Client: The target is a resolvase/invertase-type recombinase catalytic domain-containing protein from Nocardioides: MSNPRPVLLGYIRADVLKSASRIRRVQAQLASFAHREVFSLGTVYVEEGIDSGVFHSLLDELAHDDSVWGVVVPDLRHLTVVEQLLLRTRGDAAGIPLLIADHARGRLT

The starting nanobody, numbered sequentially, is: QVQLQESGGGLVQAGGSLRLSCVASGRSVSDLQTVWFRQAPGKERKFVAAIRREFTMYAESVKGRFTISRDNAKNTVHLQMNSLKPEDTAVYYCHSVLIGLGPTYWGKGTQVTVSS

Co-folded model of the target and the binder:
Amino acid sequence: MSNPRPVLLGYIRADVLKSASRIRRVQAQLASFAHREVFSLGTVYVEEGIDSGVFHSLLDELAHDDSVWGVVVPDLRHLTVVEQLLLRTRGDAAGIPLLIADHARGRLT
Amino acid sequence: QVQLQESGGGLVQAGGSLRLSCVASGRSVSDLQTVWFRQAPGKERKFVAAIRREFTMYAESVKGRFTISRDNAKNTVHLQMNSLKPEDTAVYYCHSVLIGLGPTYWGKGTQVTVSS
Repeated sequence: MSNPRPVLLGYIRADVLKSASRIRRVQAQLASFAHREVFSLGTVYVEEGIDSGVFHSLLDELAHDDSVWGVVVPDLRHLTVVEQLLLRTRGDAAGIPLLIADHARGRLT
Repeated sequence: QVQLQESGGGLVQAGGSLRLSCVASGRSVSDLQTVWFRQAPGKERKFVAAIRREFTMYAESVKGRFTISRDNAKNTVHLQMNSLKPEDTAVYYCHSVLIGLGPTYWGKGTQVTVSS
């Protein structure tokens, strides 16, 4: 049984990336980001852009899994303003940040 | 911008205790999620303990011996390390993420050396 680590959930909008190869590349970028920041990457939710309920599934996992310590997106194009507000409201109360993979490069200074 | 400064490291005999501090400036520690890591020479960084709001999490290797806590009045996160073992020898770093839309921040580390 491995030692537990704080978990990041990922969220990606497929209509922002437009191709399967970009989605795979971005999933790998999220995994690298999580590793550099000493997290485990959990589920990467991929929103298909048509009433798929994927964002709701992310919120449900956030609500029910105490090992979730963050949500990571490639950049803010992947979240609507309403989704950002919902994550920040939920996160502010629980102390769960929203991270942008391109902003945090894992620098030690 | 946030700056993190670790302190409290040093040389201690096995079985002893140390208390590490991570002092934040620029933001309140209540707005940060904070994680302690450690890195022994030639090894990768390993998770030690984390705190967010009222939740804490510990690596199995330190559970029961280490306690993470937050002192909002001093804007500091502490790591109380008891029953220290030579295997705990490492540079300890604090890492913080701004809650909400969070950049990440890293401290410069503090050395802990546990002699047998």

Consultant: All structures and binding outcomes here are computational predictions, not measurements.

Client: What does M57E do to the binder?

Consultant: It is predicted to diminish binding. Met57 in CDR2 lies against the target's Pro4, Arg5, Pro6 and Trp69, whereas glutamate keeps only Trp69. A charged tip probably suits those nonpolar rings poorly.

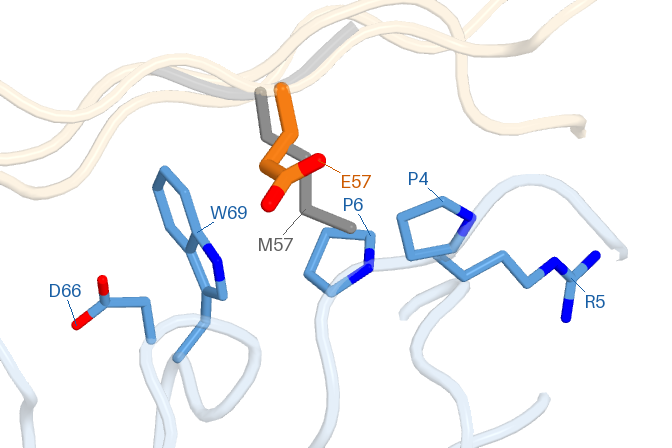
M57E, with the old side chain gray, the new one orange, and target residues including Pro4, Arg5, Pro6 and Trp69 blue. Only one of the repeated predictions is pictured each time, with dashes for its possible hydrogen bonds; the discussion ignores those that don't recur across predictions.

Client: And M57K+L98G+L101F?

Consultant: That design ranks far lower than the start. The binder's Lys57 also keeps only target Trp69. In CDR3, position 98 stays peripheral, while Phe101 trades target Ile100 for Leu76 and Gln84. A new salt bridge from framework Glu44 to target Arg5 apparently cannot compensate, though no single swap can be blamed.

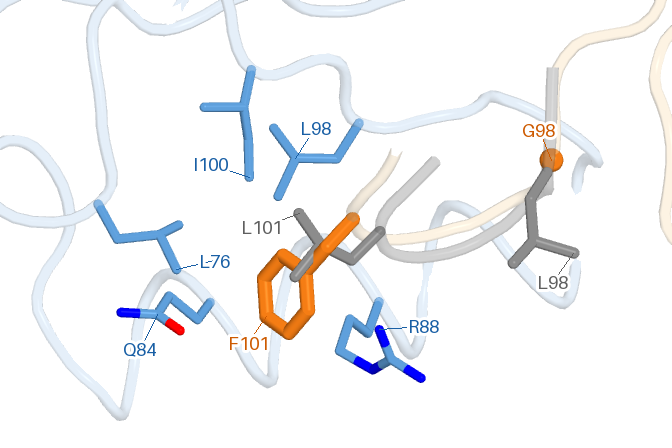
L101F and L98G with target Leu76, Gln84, Leu98 and Ile100.

Client: What about G100A?

Consultant: It is predicted to be harmless but no better, so the start remains the running best. This CDR3 position hydrogen-bonds to target Leu98 backbone to backbone, which alanine can do too.

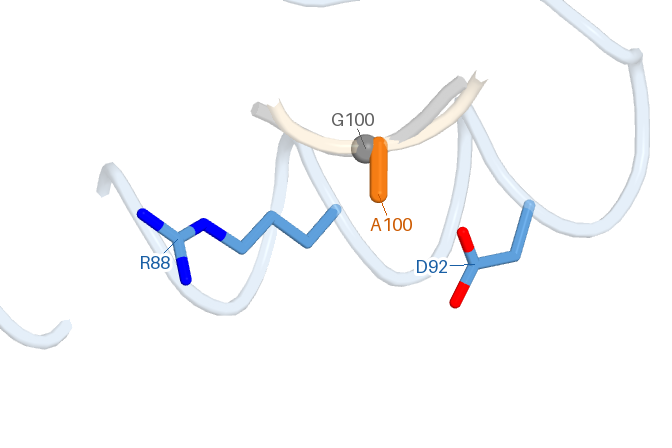
G100A with target Arg88 and Asp92.

Client: How does L101T fare?

Consultant: It is predicted to bind better and becomes the running best. Threonine gives up target Leu98 but keeps Ile100. The binder's Ile99 and Gly100 now reach target Asp92, and its Gln33 hydrogen-bonds to the backbone of target Gly95. The smaller side chain may let CDR3 settle closer.

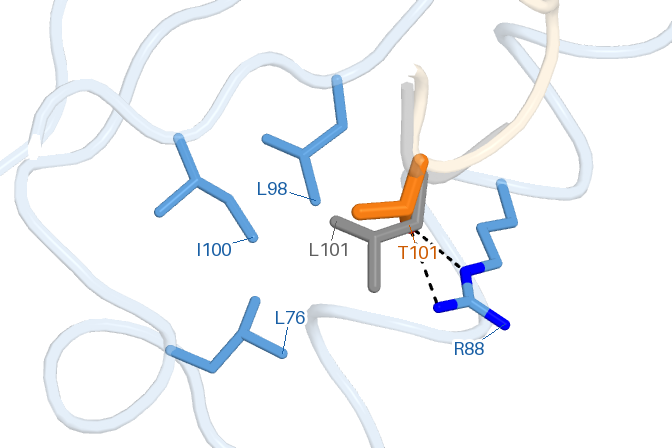
L101T with target Leu98 and Ile100.

Client: Suppose F55K is added.

Consultant: The design ranks worse. Lysine in CDR2 meets target Trp69 more fully than phenylalanine does, but the binder's Gln33 and Arg52 lose hydrogen bonds to the target backbone at Gly95 and Asp66. Those losses may outweigh the local gain.

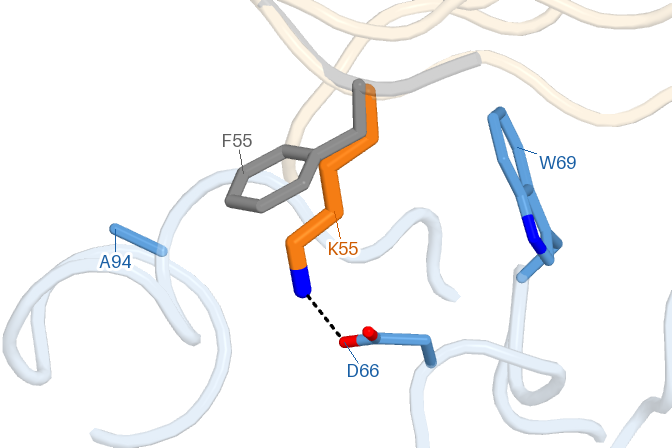
F55K with target Asp66, Trp69 and Ala94.

Client: What happens with Y105H?

Consultant: That swap is predicted to be harmful. Neither residue at this CDR3 position touches the target consistently, yet the contacts gained with L101T disappear. The effect seems indirect, perhaps through loop shape.

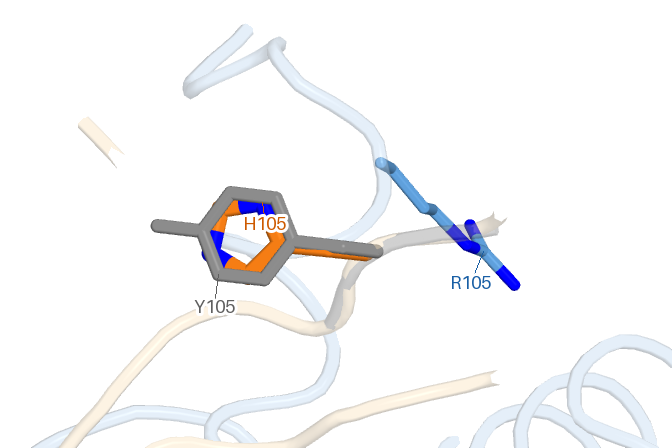
Y105H with target Arg105.

Client: And G100F?

Consultant: It ranks lower. Phenylalanine reaches target Arg88, but glycine's backbone hydrogen bonds to target Asp92 and Leu98 vanish, as does the bond from binder Gly102 to that leucine. Since alanine is tolerated in the starting design, bulk is the likely problem.

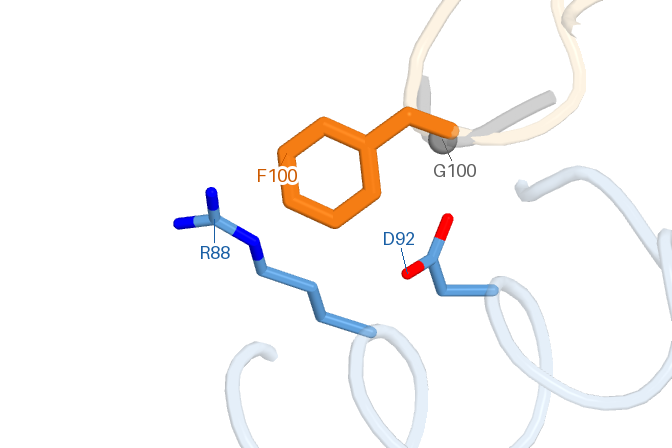
G100F with target Arg88 and Asp92.

Client: What comes of Q33Y+R53K+I99K?

Consultant: It is predicted to bind far worse. In the running best, these residues from all three CDRs hold the target's Trp69 and its stretch from Asp92 to Pro97. The variant cannot be placed reliably on the target, so contacts cannot tell us which swap is responsible.

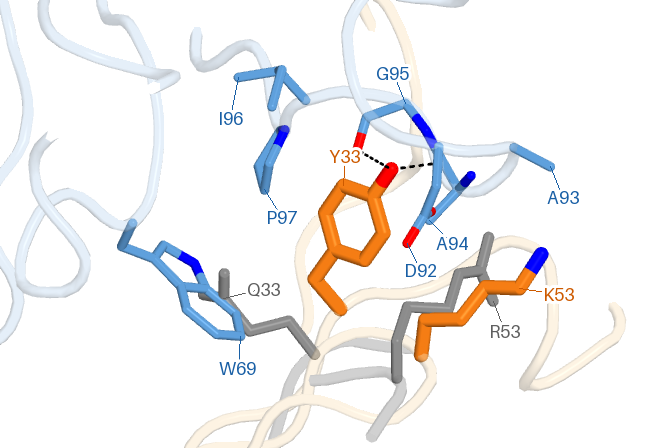
Q33Y and R53K with target Trp69 and Asp92 through Pro97.

Client: How about Q33I?

Consultant: It is predicted to boost binding and joins L101T in the running best. Isoleucine in CDR1 forfeits glutamine's hydrogen bonds to the target backbone but still rests on Trp69 and Pro97, whose rings plausibly prefer a nonpolar partner. The binder's Val35 and Phe47 also gain contact with target Val38.

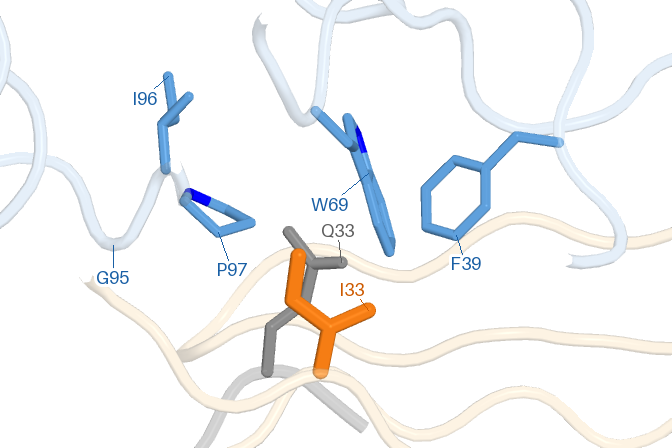
Q33I with target Phe39, Trp69 and Pro97.

Client: And I33Q+F55K+T101F?

Consultant: This design ranks far worse. The binder's Gln33 and Lys55 hydrogen-bond to the target backbone, and its Phe101 spreads over target Leu76, Leu98 and Ile100. However, the newly gained Val38 contacts go, along with binder Arg53's bond to target Asp92. Undoing Q33I probably contributes, but the swaps aren't separated here.

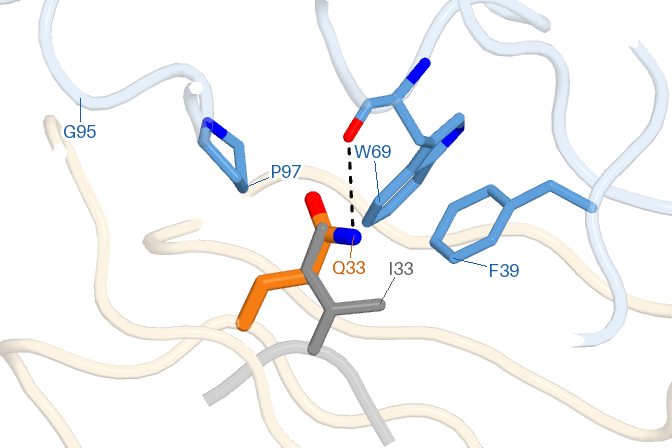
I33Q with target Phe39, Trp69 and Pro97.

Client: What does F55K alone do, now that the binder has Ile33?

Consultant: It ranks about level with the running best and isn't kept. Lysine exchanges contact with target Trp69 for a salt bridge to Asp66, apparently an even trade. Its effect seems to depend on the surrounding binder residues.

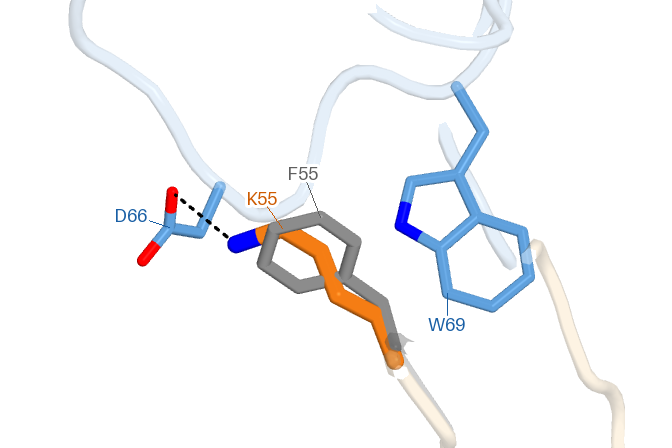
F55K with target Asp66 and Trp69.

Client: What about H95R?

Consultant: It is predicted to diminish binding sharply. His95 in CDR3 hydrogen-bonds to both the side chain and backbone of target Glu37. Arginine forms a salt bridge instead, but framework Trp106 loses its snug fit against target Glu37 and Val38. The longer side chain may crowd this patch despite its complementary charge.

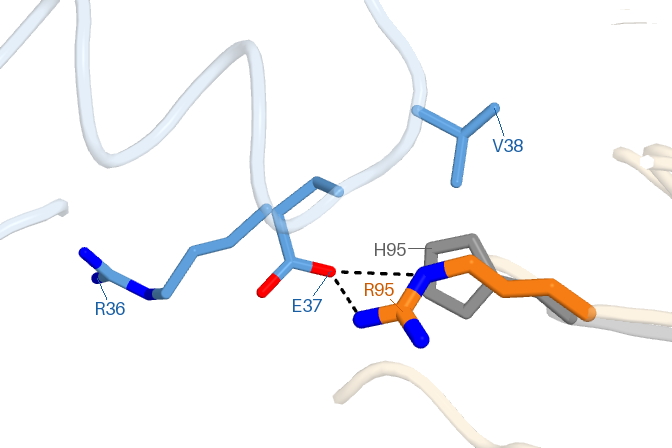
H95R with target Arg36, Glu37 and Val38.

Client: How does R52S+F55Y+T56N do?

Consultant: It ranks far lower, with no dependable model of the complex. Arg52 in CDR2 normally lies along target Trp69, Gly95 and Ile96 and hydrogen-bonds to the Ala94 backbone. Serine probably lacks that reach, though the other swaps, both near Trp69, may matter too.

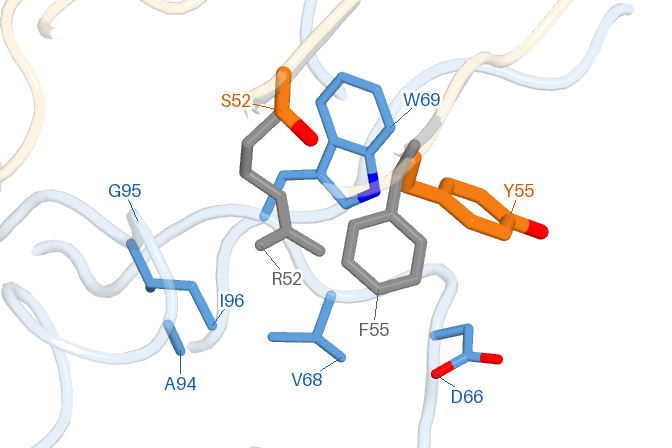
R52S and F55Y, laid onto the earlier design's pose, with target Trp69, Ala94, Gly95 and Ile96.

Client: And F55K+L98D+P103G?

Consultant: It ranks higher, and all three swaps enter the running best. Binder Lys55 again leaves target Trp69 for a salt bridge with Asp66. In CDR3, position 98 still only grazes target Pro97, position 103 stays clear, and Gly100 loses its backbone bond to target Leu98. With F55K neutral alone, the CDR3 swaps presumably contribute, but the contacts don't show how.

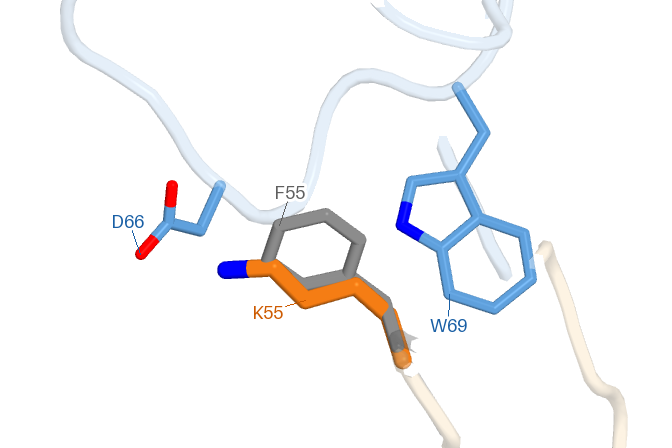
F55K with target Asp66 and Trp69.

Client: What is the effect of I99N?

Consultant: It is predicted to bind worse. Ile99 in CDR3 leans on target Gly95, while asparagine hydrogen-bonds to that backbone. Despite gains elsewhere, binder Arg53 loses its hold on target Asp92 and Gly95, which may cost more than the new bond offers.

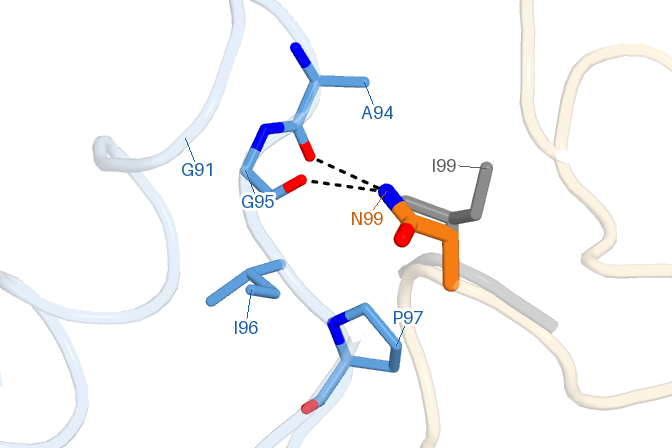
I99N with target Ala94, Gly95 and Pro97.

Client: What about A50Y+M57L+V97I?

Consultant: Together they are predicted to be very harmful. Tyr50 in CDR2 extends beyond target Trp69 to Pro6 and Val38, but binder Leu57 loses target Arg5 and Ser67, and Ile97 in CDR3 loses target Pro97 and Leu99. Contacts with target Glu37 also thin out. Added bulk may wedge the surfaces apart.

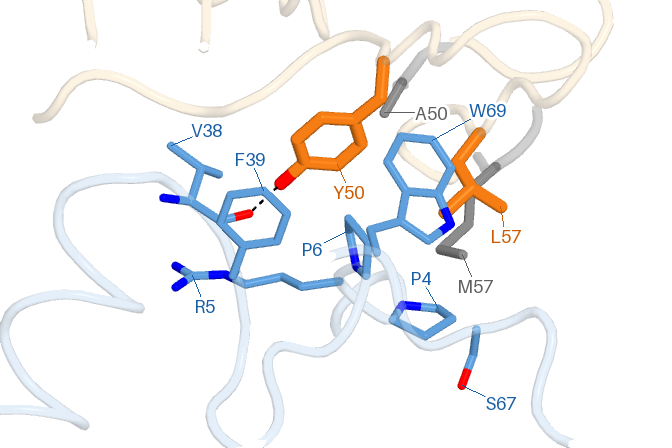
M57L and A50Y with target Arg5, Pro6, Val38 and Trp69.

Client: And M57R+A59S+G102A?

Consultant: That design ranks worse. Binder Arg57 hydrogen-bonds to the backbone of target Pro4 but abandons Arg5 and Pro6, while nearby binder Ser59 hardly engages. In CDR3, Ala102 picks up target Leu99 as Val97 loses it. Every design replacing Met57 ranks lower, although only M57E isolates that position.

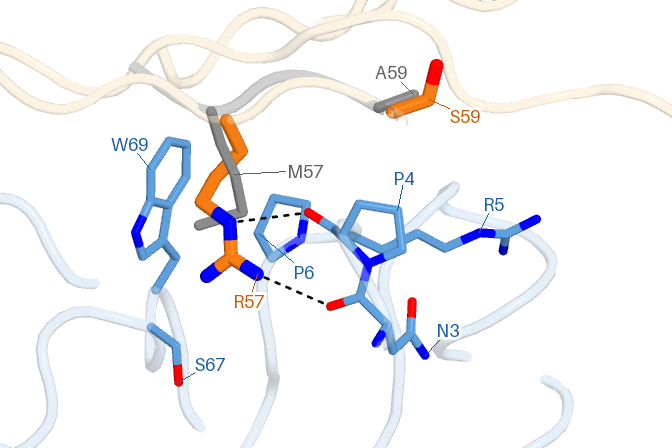
M57R and A59S with target Pro4, Arg5, Pro6 and Trp69.

Client: How does D98G fare?

Consultant: It is predicted to diminish binding. Either residue merely brushes target Pro97, but with glycine, binder Thr104 loses its hydrogen bond to target Glu37. Aspartate may help maintain the shape of CDR3.

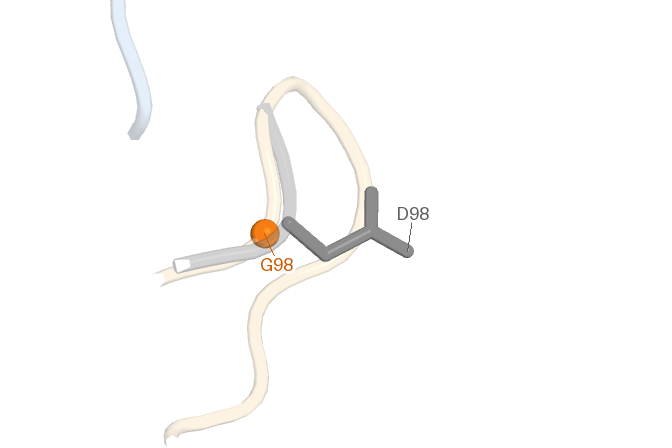
D98G, with no target residue close enough to draw.

Client: And A50L?

Consultant: It ranks far lower, and its position on the target is uncertain. The binder's small Ala50 sits against target Trp69, where leucine probably doesn't fit. That agrees with the design containing A50Y.

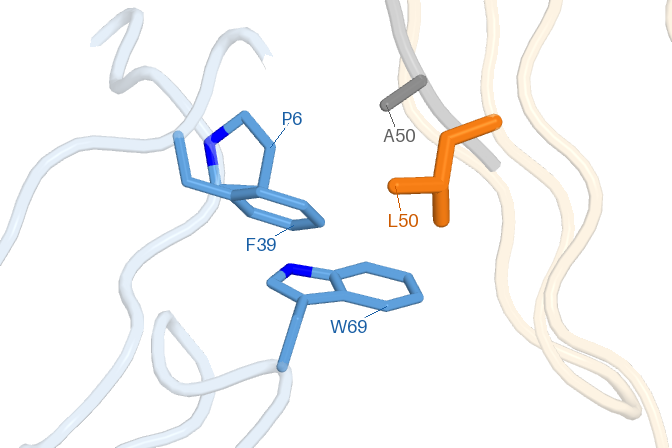
A50L with target Pro6, Phe39 and Trp69.

Client: Which design is best overall?

Consultant: Q33I+F55K+L98D+L101T+P103G is predicted to bind far better than the start, with a confidently modelled interface: QVQLQESGGGLVQAGGSLRLSCVASGRSVSDLITVWFRQAPGKERKFVAAIRREKTMYAESVKGRFTISRDNAKNTVHLQMNSLKPEDTAVYYCHSVDIGTGGTYWGKGTQVTVSS

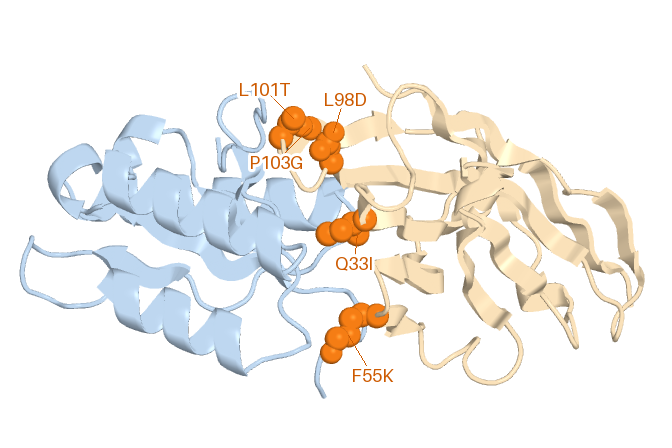
The final complex, with the target pale blue, the binder pale orange, and side chains that differ from the start as orange spheres.

Client: So what does this target want from a binder?

Consultant: The predictions favor close nonpolar cover around the target's Trp69, Pro6 and Pro97, supplied by the binder's Ile33, small Ala50, flexible Met57 and Val97. The binder's aromatic Phe37, Phe47 and Trp106 cover target Val38.

Around that core, they favor well-placed polar groups on the binder: His95 and Thr104 for target Glu37, and Arg52 and Arg53 for the target backbone from Asp92 to Ala94. Binder Lys55 pairs with target Asp66, though it brings no predicted gain alone. CDR3 ranks best with a small residue at 100, threonine at 101, isoleucine over asparagine at 99, and aspartate over glycine at 98.

They argue against bulk at binder positions 50 and 100, charge at 57 and arginine at 95, and against accepting a new hydrogen bond or salt bridge without checking which neighboring contacts it costs.